# Antibody Fv mutants against a Polyangium STAS/SEC14 domain-containing protein

A lysine stood among the methionines, valines and phenylalanines of a helical surface on the target, a STAS/SEC14 domain-containing protein from Polyangium. An antibody Fv was modelled against this surface. All structures and binding effects described here were predicted by computer, and none was measured in a laboratory.

Target sequence: MQHDTPHIVAIGPAHRLTFEPPDLVVLSWNGEVEPEHMRAFYDVLADVSGGRQLLVLLDMTRTIEPGSKTRKMAVEDPRTQLMGALALVNASFRMRVIVTMMDKAVSIFRGQTRRTTCFDDERAAREWLATQRPHLSRIDLASAS

Starting Fv: VH: QVQLVQSGAEVKKPGSSVKVSCKASGYTFSDYSLHWVRQAPGQGLEWIGYIYPLYDLTEYNQKFKDKATITADESTNTAYMELSSLRSEDTAVYYCARLDLISGYWGQGTLVTVSS VL: DIQMTQSPSTLSASVGDRVTITCSASSSVSDLHWYQQKPGKAPKLLIYTADKLQSGVPARFSGSGSGTEFTLTISSLQPDDFATYYCHQDQGIPSTFGQGTKVEVK

Folding the sequences together gives this model.
Amino acid sequence: MQHDTPHIVAIGPAHRLTFEPPDLVVLSWNGEVEPEHMRAFYDVLADVSGGRQLLVLLDMTRTIEPGSKTRKMAVEDPRTQLMGALALVNASFRMRVIVTMMDKAVSIFRGQTRRTTCFDDERAAREWLATQRPHLSRIDLASAS
Amino acid sequence: QVQLVQSGAEVKKPGSSVKVSCKASGYTFSDYSLHWVRQAPGQGLEWIGYIYPLYDLTEYNQKFKDKATITADESTNTAYMELSSLRSEDTAVYYCARLDLISGYWGQGTLVTVSS
Amino acid sequence: DIQMTQSPSTLSASVGDRVTITCSASSSVSDLHWYQQKPGKAPKLLIYTADKLQSGVPARFSGSGSGTEFTLTISSLQPDDFATYYCHQDQGIPSTFGQGTKVEVK
Repeated sequence: MQHDTPHIVAIGPAHRLTFEPPDLVVLSWNGEVEPEHMRAFYDVLADVSGGRQLLVLLDMTRTIEPGSKTRKMAVEDPRTQLMGALALVNASFRMRVIVTMMDKAVSIFRGQTRRTTCFDDERAAREWLATQRPHLSRIDLASAS
Repeated sequence: QVQLVQSGAEVKKPGSSVKVSCKASGYTFSDYSLHWVRQAPGQGLEWIGYIYPLYDLTEYNQKFKDKATITADESTNTAYMELSSLRSEDTAVYYCARLDLISGYWGQGTLVTVSS
Repeated sequence: DIQMTQSPSTLSASVGDRVTITCSASSSVSDLHWYQQKPGKAPKLLIYTADKLQSGVPARFSGSGSGTEFTLTISSLQPDDFATYYCHQDQGIPSTFGQGTKVEVK
């Protein structure tokens, strides 16, 4: 019931998350992403997932490169596995490198390959994410801890 | 400007070991994996392994798992590769590199010659 | 292990020629790159992720392909392009290179 309704979640003072049922999360990272913001994002993913992976769109138009603590936490938290497909919109060159390195680390730690693709256009990102929906799987995070 | 500067050439006897260094500058050392690649004379490129300091993660090509040990010292922004039980077929140029998708930065190479 | 097989091993060409080098992977890869290497020098990245041109690399270089079959093309060979070329996958462990393709003067 609660997961059948689109709703907006504030993360810190600047970041904005929109959940679009049944399985799409749209997140704008506006400015610097601190470890507590990443943790709050993962809290939302766990809340809306129902034990299944989600489609995630990151709008990175205003994103400042996250620091080492945020990147470390983002990779090491097992809830990172809830992102089944990840679309980056307007990611800078350096952000594309950073996310690629994070994805490789996640693959090694979790034995999981996350599908990540970059776009200059939100419409293209949404179309691609829709093609990824059949590949979403269920995730049992209790055994990942 | 990203730079990877390696230690100088080495001449070693069979059965000994060698430790090659790679000092990084121009970027945050812990944030990127650093790879080791070798090239024997007249041969192609062969991946040895990497270290990713941020995650304390080290991975090896199975071929080199008992030959190479990769470490890093974050206080000096320096990676190391130690080769043990050297044999003549270990004679090669050894490179350190950031092989991330879109950076492609390489050290100048370190020639290790193993001869009696 | 993902095996990377390049063809041809050696290619003789003249300035102005269109040069095509192929790389075949033993299983599907999405993370394929092309390097140029000249004698006594470290490899230089030309193309990343199959078809994206690295900054500072001339537009005569291009890459194409997906899955298991990839191509590097030099549209009009220049004197600076006589070198050895390697494809590289960095998707799995171990990361692997092709055997190399030497492009030499005809």

Binder residues are marked HC (heavy chain) or LC (light chain), and numbering is sequential along each chain shown. Each mutant was built on the best design so far, called the parent sequence, and compared with it.

## 1. HC Asp31→Ile

HC Asp31, in CDR-H1, hydrogen-bonded to target Ser68 and lay against target Arg71, forming a salt bridge with it. Replacing it with isoleucine decreased predicted affinity, and the parent sequence was kept. The mutant could not be placed reliably on the target. Isoleucine offers neither a charge nor a hydrogen-bonding side chain, so it probably suited these polar neighbors poorly.

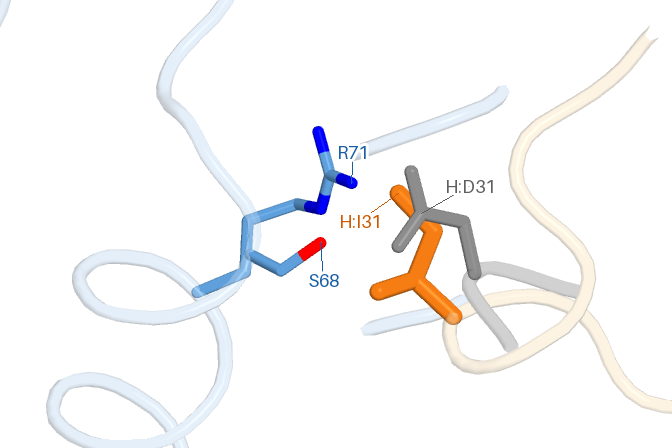
HC Asp31→Ile laid onto the parent's pose near target Ser68 and Arg71, with the old side chain gray, the new one orange and target residues blue. Only one of the repeated predictions is pictured each time, with dashes for its possible hydrogen bonds; the text goes by what most predictions agree on, which may be fewer bonds.

## 2. HC Leu54→Ile and HC Leu101→Asn

HC Leu54, in CDR-H2, rested against target Ser68 and Lys72, with a backbone hydrogen bond to the latter, while HC Leu101, in CDR-H3, touched target Thr100. Predicted affinity decreased, and both mutations were dropped. The binding geometry became uncertain. Isoleucine branches closer to the backbone and asparagine gives up nonpolar surface, and either change could have been responsible.

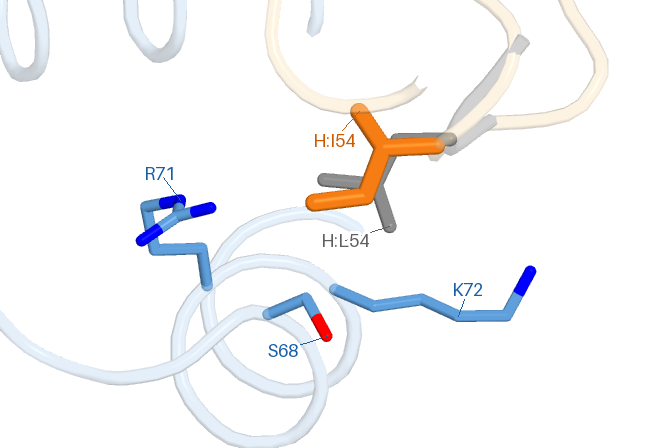
HC Leu54→Ile with target Ser68, Arg71 and Lys72.

## 3. HC Tyr32→Phe and LC Asp90→Phe

HC Tyr32, in CDR-H1, contacted target Met101. LC Asp90, in CDR-L3, held target Lys104 through a salt bridge and a backbone hydrogen bond. The double mutation lowered predicted affinity and was discarded. No dependable model of the complex emerged. Losing the lysine's charged partner seemed more drastic than losing a tyrosine hydroxyl, but the effects were not separated.

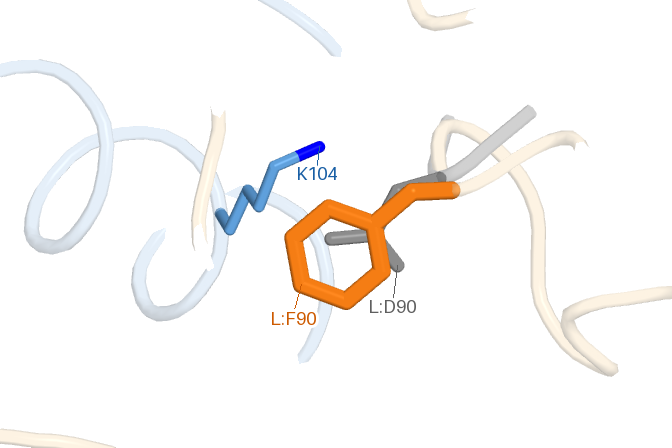
LC Asp90→Phe beside target Lys104.

## 4. HC Asp31→Gly

This mutation removed the side chain that engaged target Ser68 and Arg71. Predicted affinity fell, leaving the parent sequence unchanged. The pose was again unreliable. Since glycine adds no bulk, the result suggested that the aspartate's own interactions mattered, and that crowding by isoleucine was not the whole explanation for mutant 1.

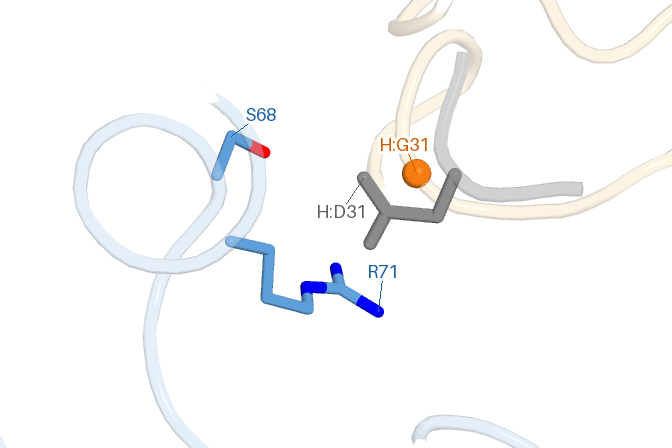
HC Asp31→Gly with target Ser68 and Arg71.

## 5. HC Asp31→Met and HC Leu57→Pro

Methionine replaced the aspartate facing target Ser68 and Arg71, and proline replaced a CDR-H2 leucine that leaned on target Ile108. The pair brought a decrease in predicted affinity and was not retained. The Fv's placement was too uncertain to assign contacts. Methionine cannot form a salt bridge, and proline may also have distorted the loop.

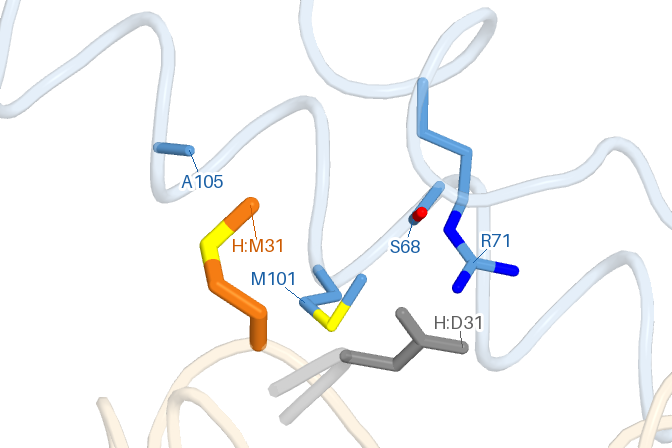
HC Asp31→Met with target Ser68, Arg71, Met101 and Ala105.

## 6. LC Pro94→Arg

LC Pro94, in CDR-L3, had no consistent contact with the target. With arginine there, predicted affinity increased, and this mutant became the parent sequence. The arginine made no lasting contact either, and HC Glu59 lost its packing against target Ile108. The contacts did not explain the gain, although removing a proline might have let the loop adjust.

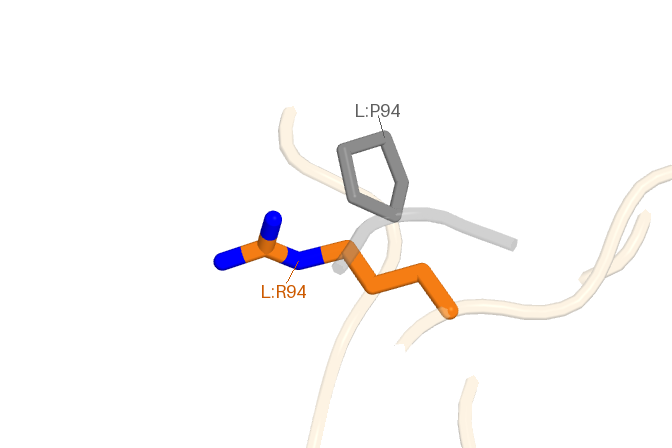
LC Pro94→Arg, with no target residue close enough to be drawn.

## 7. HC Tyr55→Leu and HC Asp100→Glu

HC Tyr55, in CDR-H2, lay against target Lys72, Val75, Ala105 and Phe109 and hydrogen-bonded to the backbone of target Arg71. HC Asp100, in CDR-H3, touched target Met101 in the current parent. Predicted affinity was essentially unchanged, so the parent sequence stayed.

HC Leu55 kept the contacts with target Lys72, Val75 and Phe109, but not the Ala105 contact or the hydrogen bond. HC Glu100 met target Val97 instead of Met101, and HC Tyr32 also lost touch with Met101. Hydrophobic packing may have been the main requirement at HC position 55, unless the two mutations offset each other.

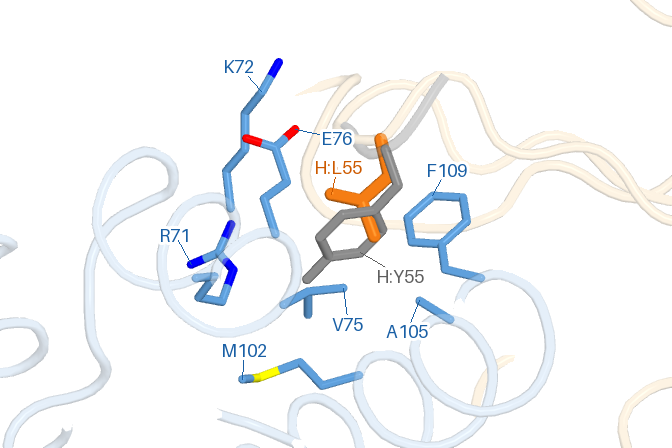
HC Tyr55→Leu among target Arg71, Lys72, Val75, Glu76, Met102, Ala105 and Phe109.

## 8. HC Asp100→Phe and LC Asp90→Tyr

Aromatic residues replaced HC Asp100, next to target Met101, and LC Asp90, the salt-bridge partner of target Lys104. Predicted affinity decreased sharply, and neither mutation was kept. The modelled complex had no trustworthy arrangement. The lost ion pair, the bulk of the new rings or both may have disrupted it.

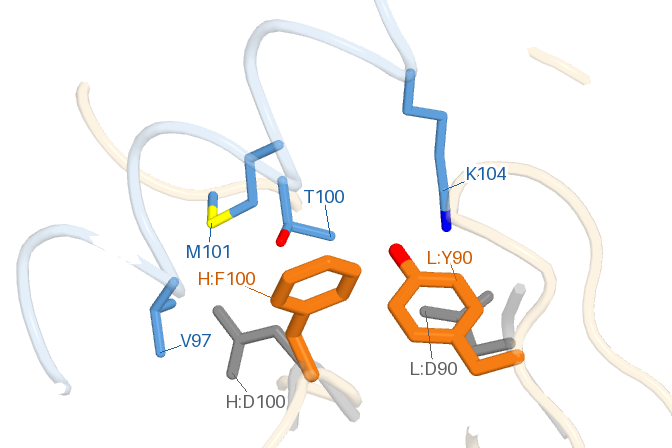
HC Asp100→Phe and LC Asp90→Tyr laid onto the parent's pose, with target Val97, Thr100, Met101 and Lys104.

## 9. HC Leu57→Ile and HC Glu59→Gln

In the current parent, HC Leu57 contacted target Ala105, Ile108 and Phe109, while HC Glu59, also in CDR-H2, only grazed Ile108. The mutant showed an increase in predicted affinity, and both changes were carried forward. HC Ile57 kept the leucine's partners, and HC Gln59 settled against target Ile108. A neutral amide is plausibly easier to bury on a hydrophobic surface than a carboxylate, but neither mutation could be credited alone.

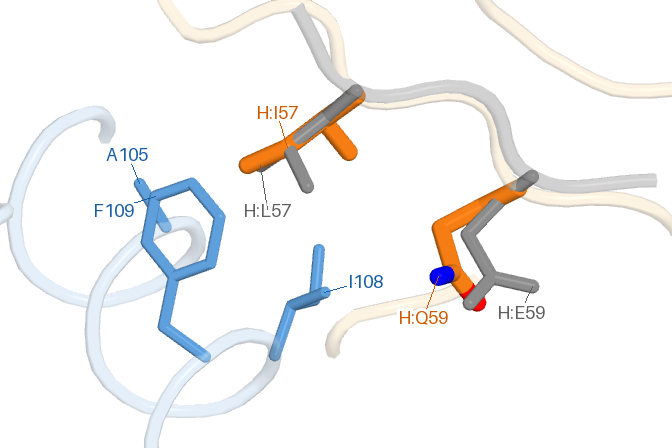
HC Leu57→Ile and HC Glu59→Gln with target Ala105, Ile108 and Phe109.

## 10. HC Tyr52→Gln

The ring of HC Tyr52, in CDR-H2, rested on target Met101. Glutamine increased predicted affinity and entered the parent sequence.

The new side chain only brushed the methionine, but HC Tyr55 now reached it, and HC Leu54 gained packing against target Ser68 and Arg71. Hydrogen bonds were lost from HC Asp31 to target Ser68 and from HC Tyr55 to the target Arg71 backbone. Removing the ring may have let the rest of the loop sit closer, outweighing those losses.

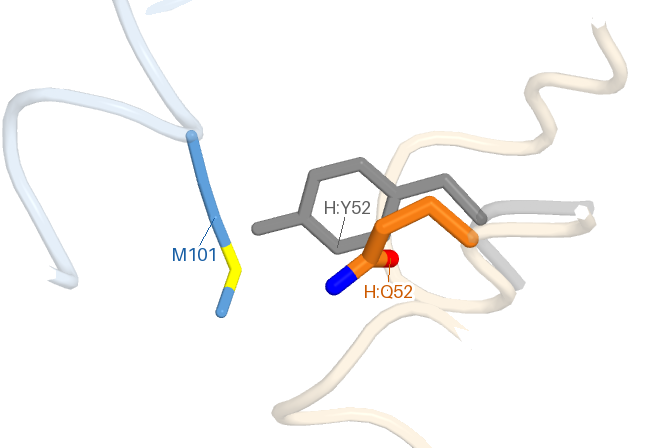
HC Tyr52→Gln beside target Met101.

## 11. LC Asp90→Asn and LC Ile93→Tyr

Both positions lay in CDR-L3, where LC Asp90 made its salt bridge and backbone hydrogen bond with target Lys104, and LC Ile93 touched target Ile108. A large decrease in predicted affinity followed, and the mutant was set aside.

LC Asn90 made no stable contact, and LC Tyr93 lay against target Thr100, Met101 and Lys104. HC Tyr32 lost target Met101, and HC Leu101 lost target Arg96. Asparagine has nearly the shape of aspartate, so the missing charge was a plausible cause, though the tyrosine could also have shifted the interface.

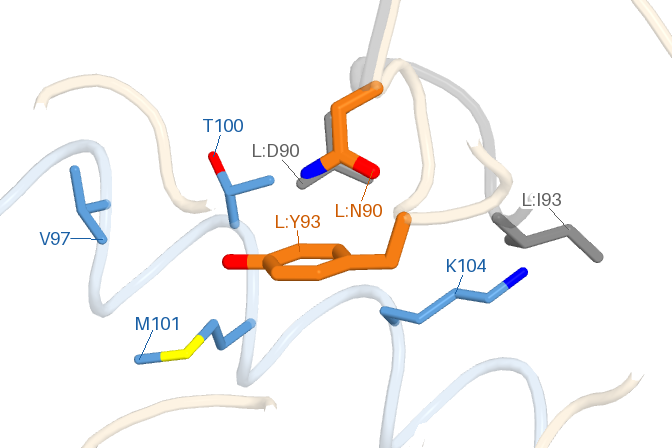
LC Asp90→Asn and LC Ile93→Tyr, with the parent laid onto the new pose near target Val97, Thr100, Met101 and Lys104.

## 12. HC Gln52→Tyr and LC Gln91→Trp

HC Gln52 was in marginal contact with target Met101, as was LC Gln91, in CDR-L3, with target Lys104. Predicted affinity decreased, so both glutamines remained.

The restored tyrosine lay on the methionine again, while the tryptophan scarcely reached the lysine. HC Asp31 regained its hydrogen bond to target Ser68 and packing against Arg71, but HC Leu54 lost target Arg71 and HC Tyr55 lost target Met101. This largely reversed the changes in mutant 10, consistent with a cost for the ring at HC position 52, although the tryptophan's share was unknown.

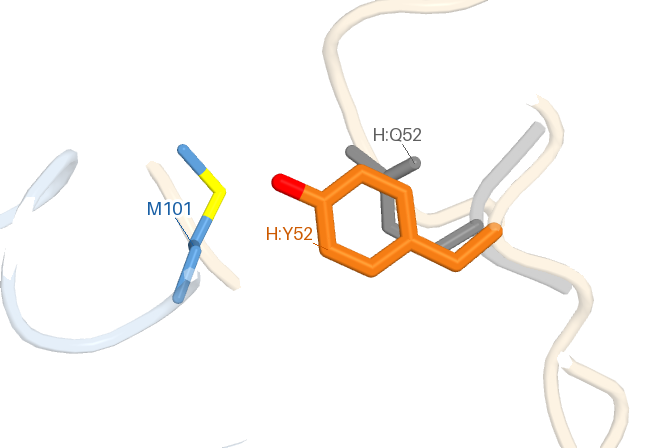
HC Gln52→Tyr beside target Met101.

## 13. LC Ile93→Tyr

Here only LC Ile93, which contacted target Ile108, was replaced. Predicted affinity decreased, and the isoleucine was retained. The tyrosine touched and hydrogen-bonded to target Ser107, which apparently did not compensate for leaving the hydrophobic Ile108. The decrease was smaller than in mutant 11, suggesting that LC Asp90→Asn had added a penalty of its own.

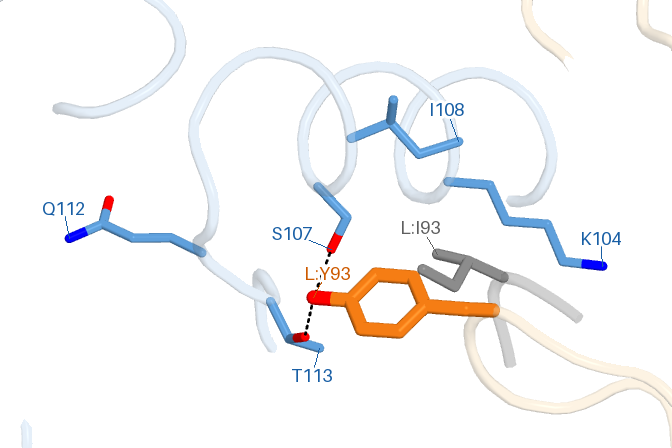
LC Ile93→Tyr with target Lys104, Ser107, Ile108, Gln112 and Thr113.

## 14. HC Asp31→Met and LC Asp90→Pro

In this parent, HC Asp31 formed salt bridges with target Arg71 and Arg94, and LC Asp90 kept its salt bridge and backbone hydrogen bond with target Lys104. Changing both caused a steep decrease in predicted affinity, and the mutant was rejected. No binding mode could be assigned with confidence. Charge pairing was probably lost for both chains at once, and proline may have strained CDR-L3.

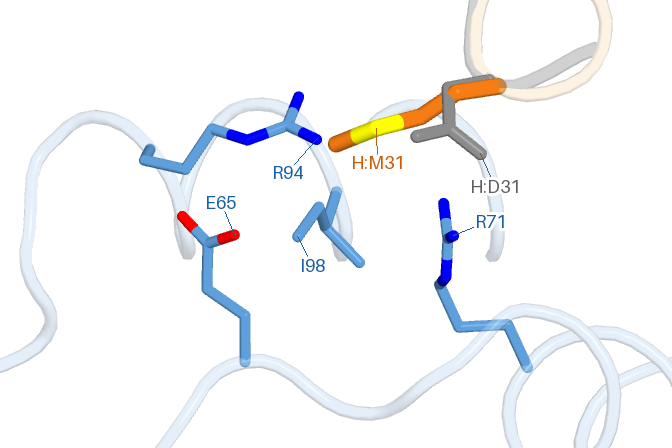
HC Asp31→Met laid onto the parent's pose, with target Glu65, Arg71, Arg94 and Ile98.

## 15. HC Ser33→Phe and HC Gln52→Ala

HC Ser33, in CDR-H1, and HC Gln52 each made only glancing contact with target Met101. Predicted affinity increased, and the mutant became the parent sequence.

HC Phe33 lay against target Met101 and Lys104, while HC Ala52 had no persistent contact. HC Tyr50 gained target Ile108, and HC Tyr55 lost target Met101. The alanine may have made room for a ring that covered the methionine from a better position, but the mutations were tested only together.

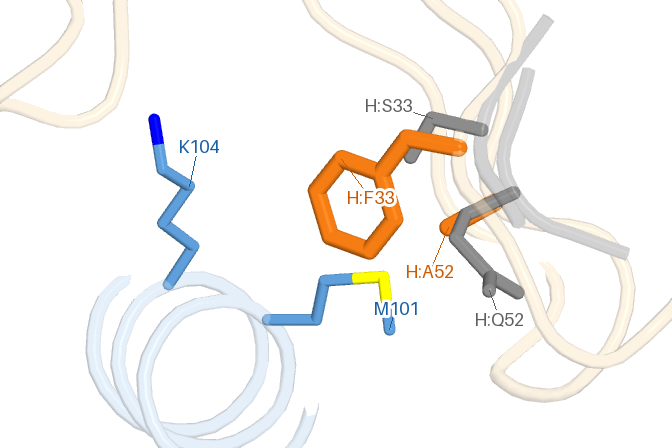
HC Ser33→Phe and HC Gln52→Ala with target Met101 and Lys104.

## The resulting design

Mutant 15 was the best design overall, with a confidently modelled interface and a large increase in predicted affinity over the start. It carried HC Ser33→Phe, HC Tyr52→Ala, HC Leu57→Ile, HC Glu59→Gln and LC Pro94→Arg.

Final Fv: VH: QVQLVQSGAEVKKPGSSVKVSCKASGYTFSDYFLHWVRQAPGQGLEWIGYIAPLYDITQYNQKFKDKATITADESTNTAYMELSSLRSEDTAVYYCARLDLISGYWGQGTLVTVSS VL: DIQMTQSPSTLSASVGDRVTITCSASSSVSDLHWYQQKPGKAPKLLIYTADKLQSGVPARFSGSGSGTEFTLTISSLQPDDFATYYCHQDQGIRSTFGQGTKVEVK

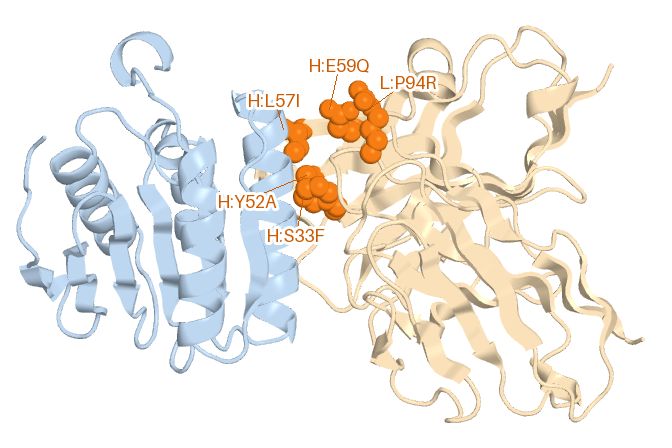
The whole final complex, with the target pale blue, the binder pale orange and side chains that differ from the start as orange spheres.

## What the predictions favored

The predictions favored acidic partners for the target's basic residues: HC Asp31 for Arg71 and LC Asp90 for Lys104. Every mutant lacking either aspartate had lower predicted affinity, although LC Asp90 was never changed alone.

Elsewhere, they mostly favored hydrophobic coverage. HC Tyr32 and Phe33 covered target Met101, and HC Leu54 lay along target Ser68, Arg71 and Lys72. HC Tyr55 met target Val75 and Phe109, where leucine also appeared tolerable. Target Ile108 was surrounded by uncharged side chains, HC Tyr50, Ile57 and Gln59 and LC Ile93. HC Leu101 and Ile102 and LC framework Tyr48 gathered at target Phe93, though their individual contributions were not established.

The models also preferred a residue smaller than tyrosine at HC position 52 and, for unclear reasons, arginine over proline at LC position 94. They argued against neutralizing either key aspartate, keeping tyrosine at HC position 52, or trading the nonpolar contact of LC Ile93 for a tyrosine's hydrogen bond.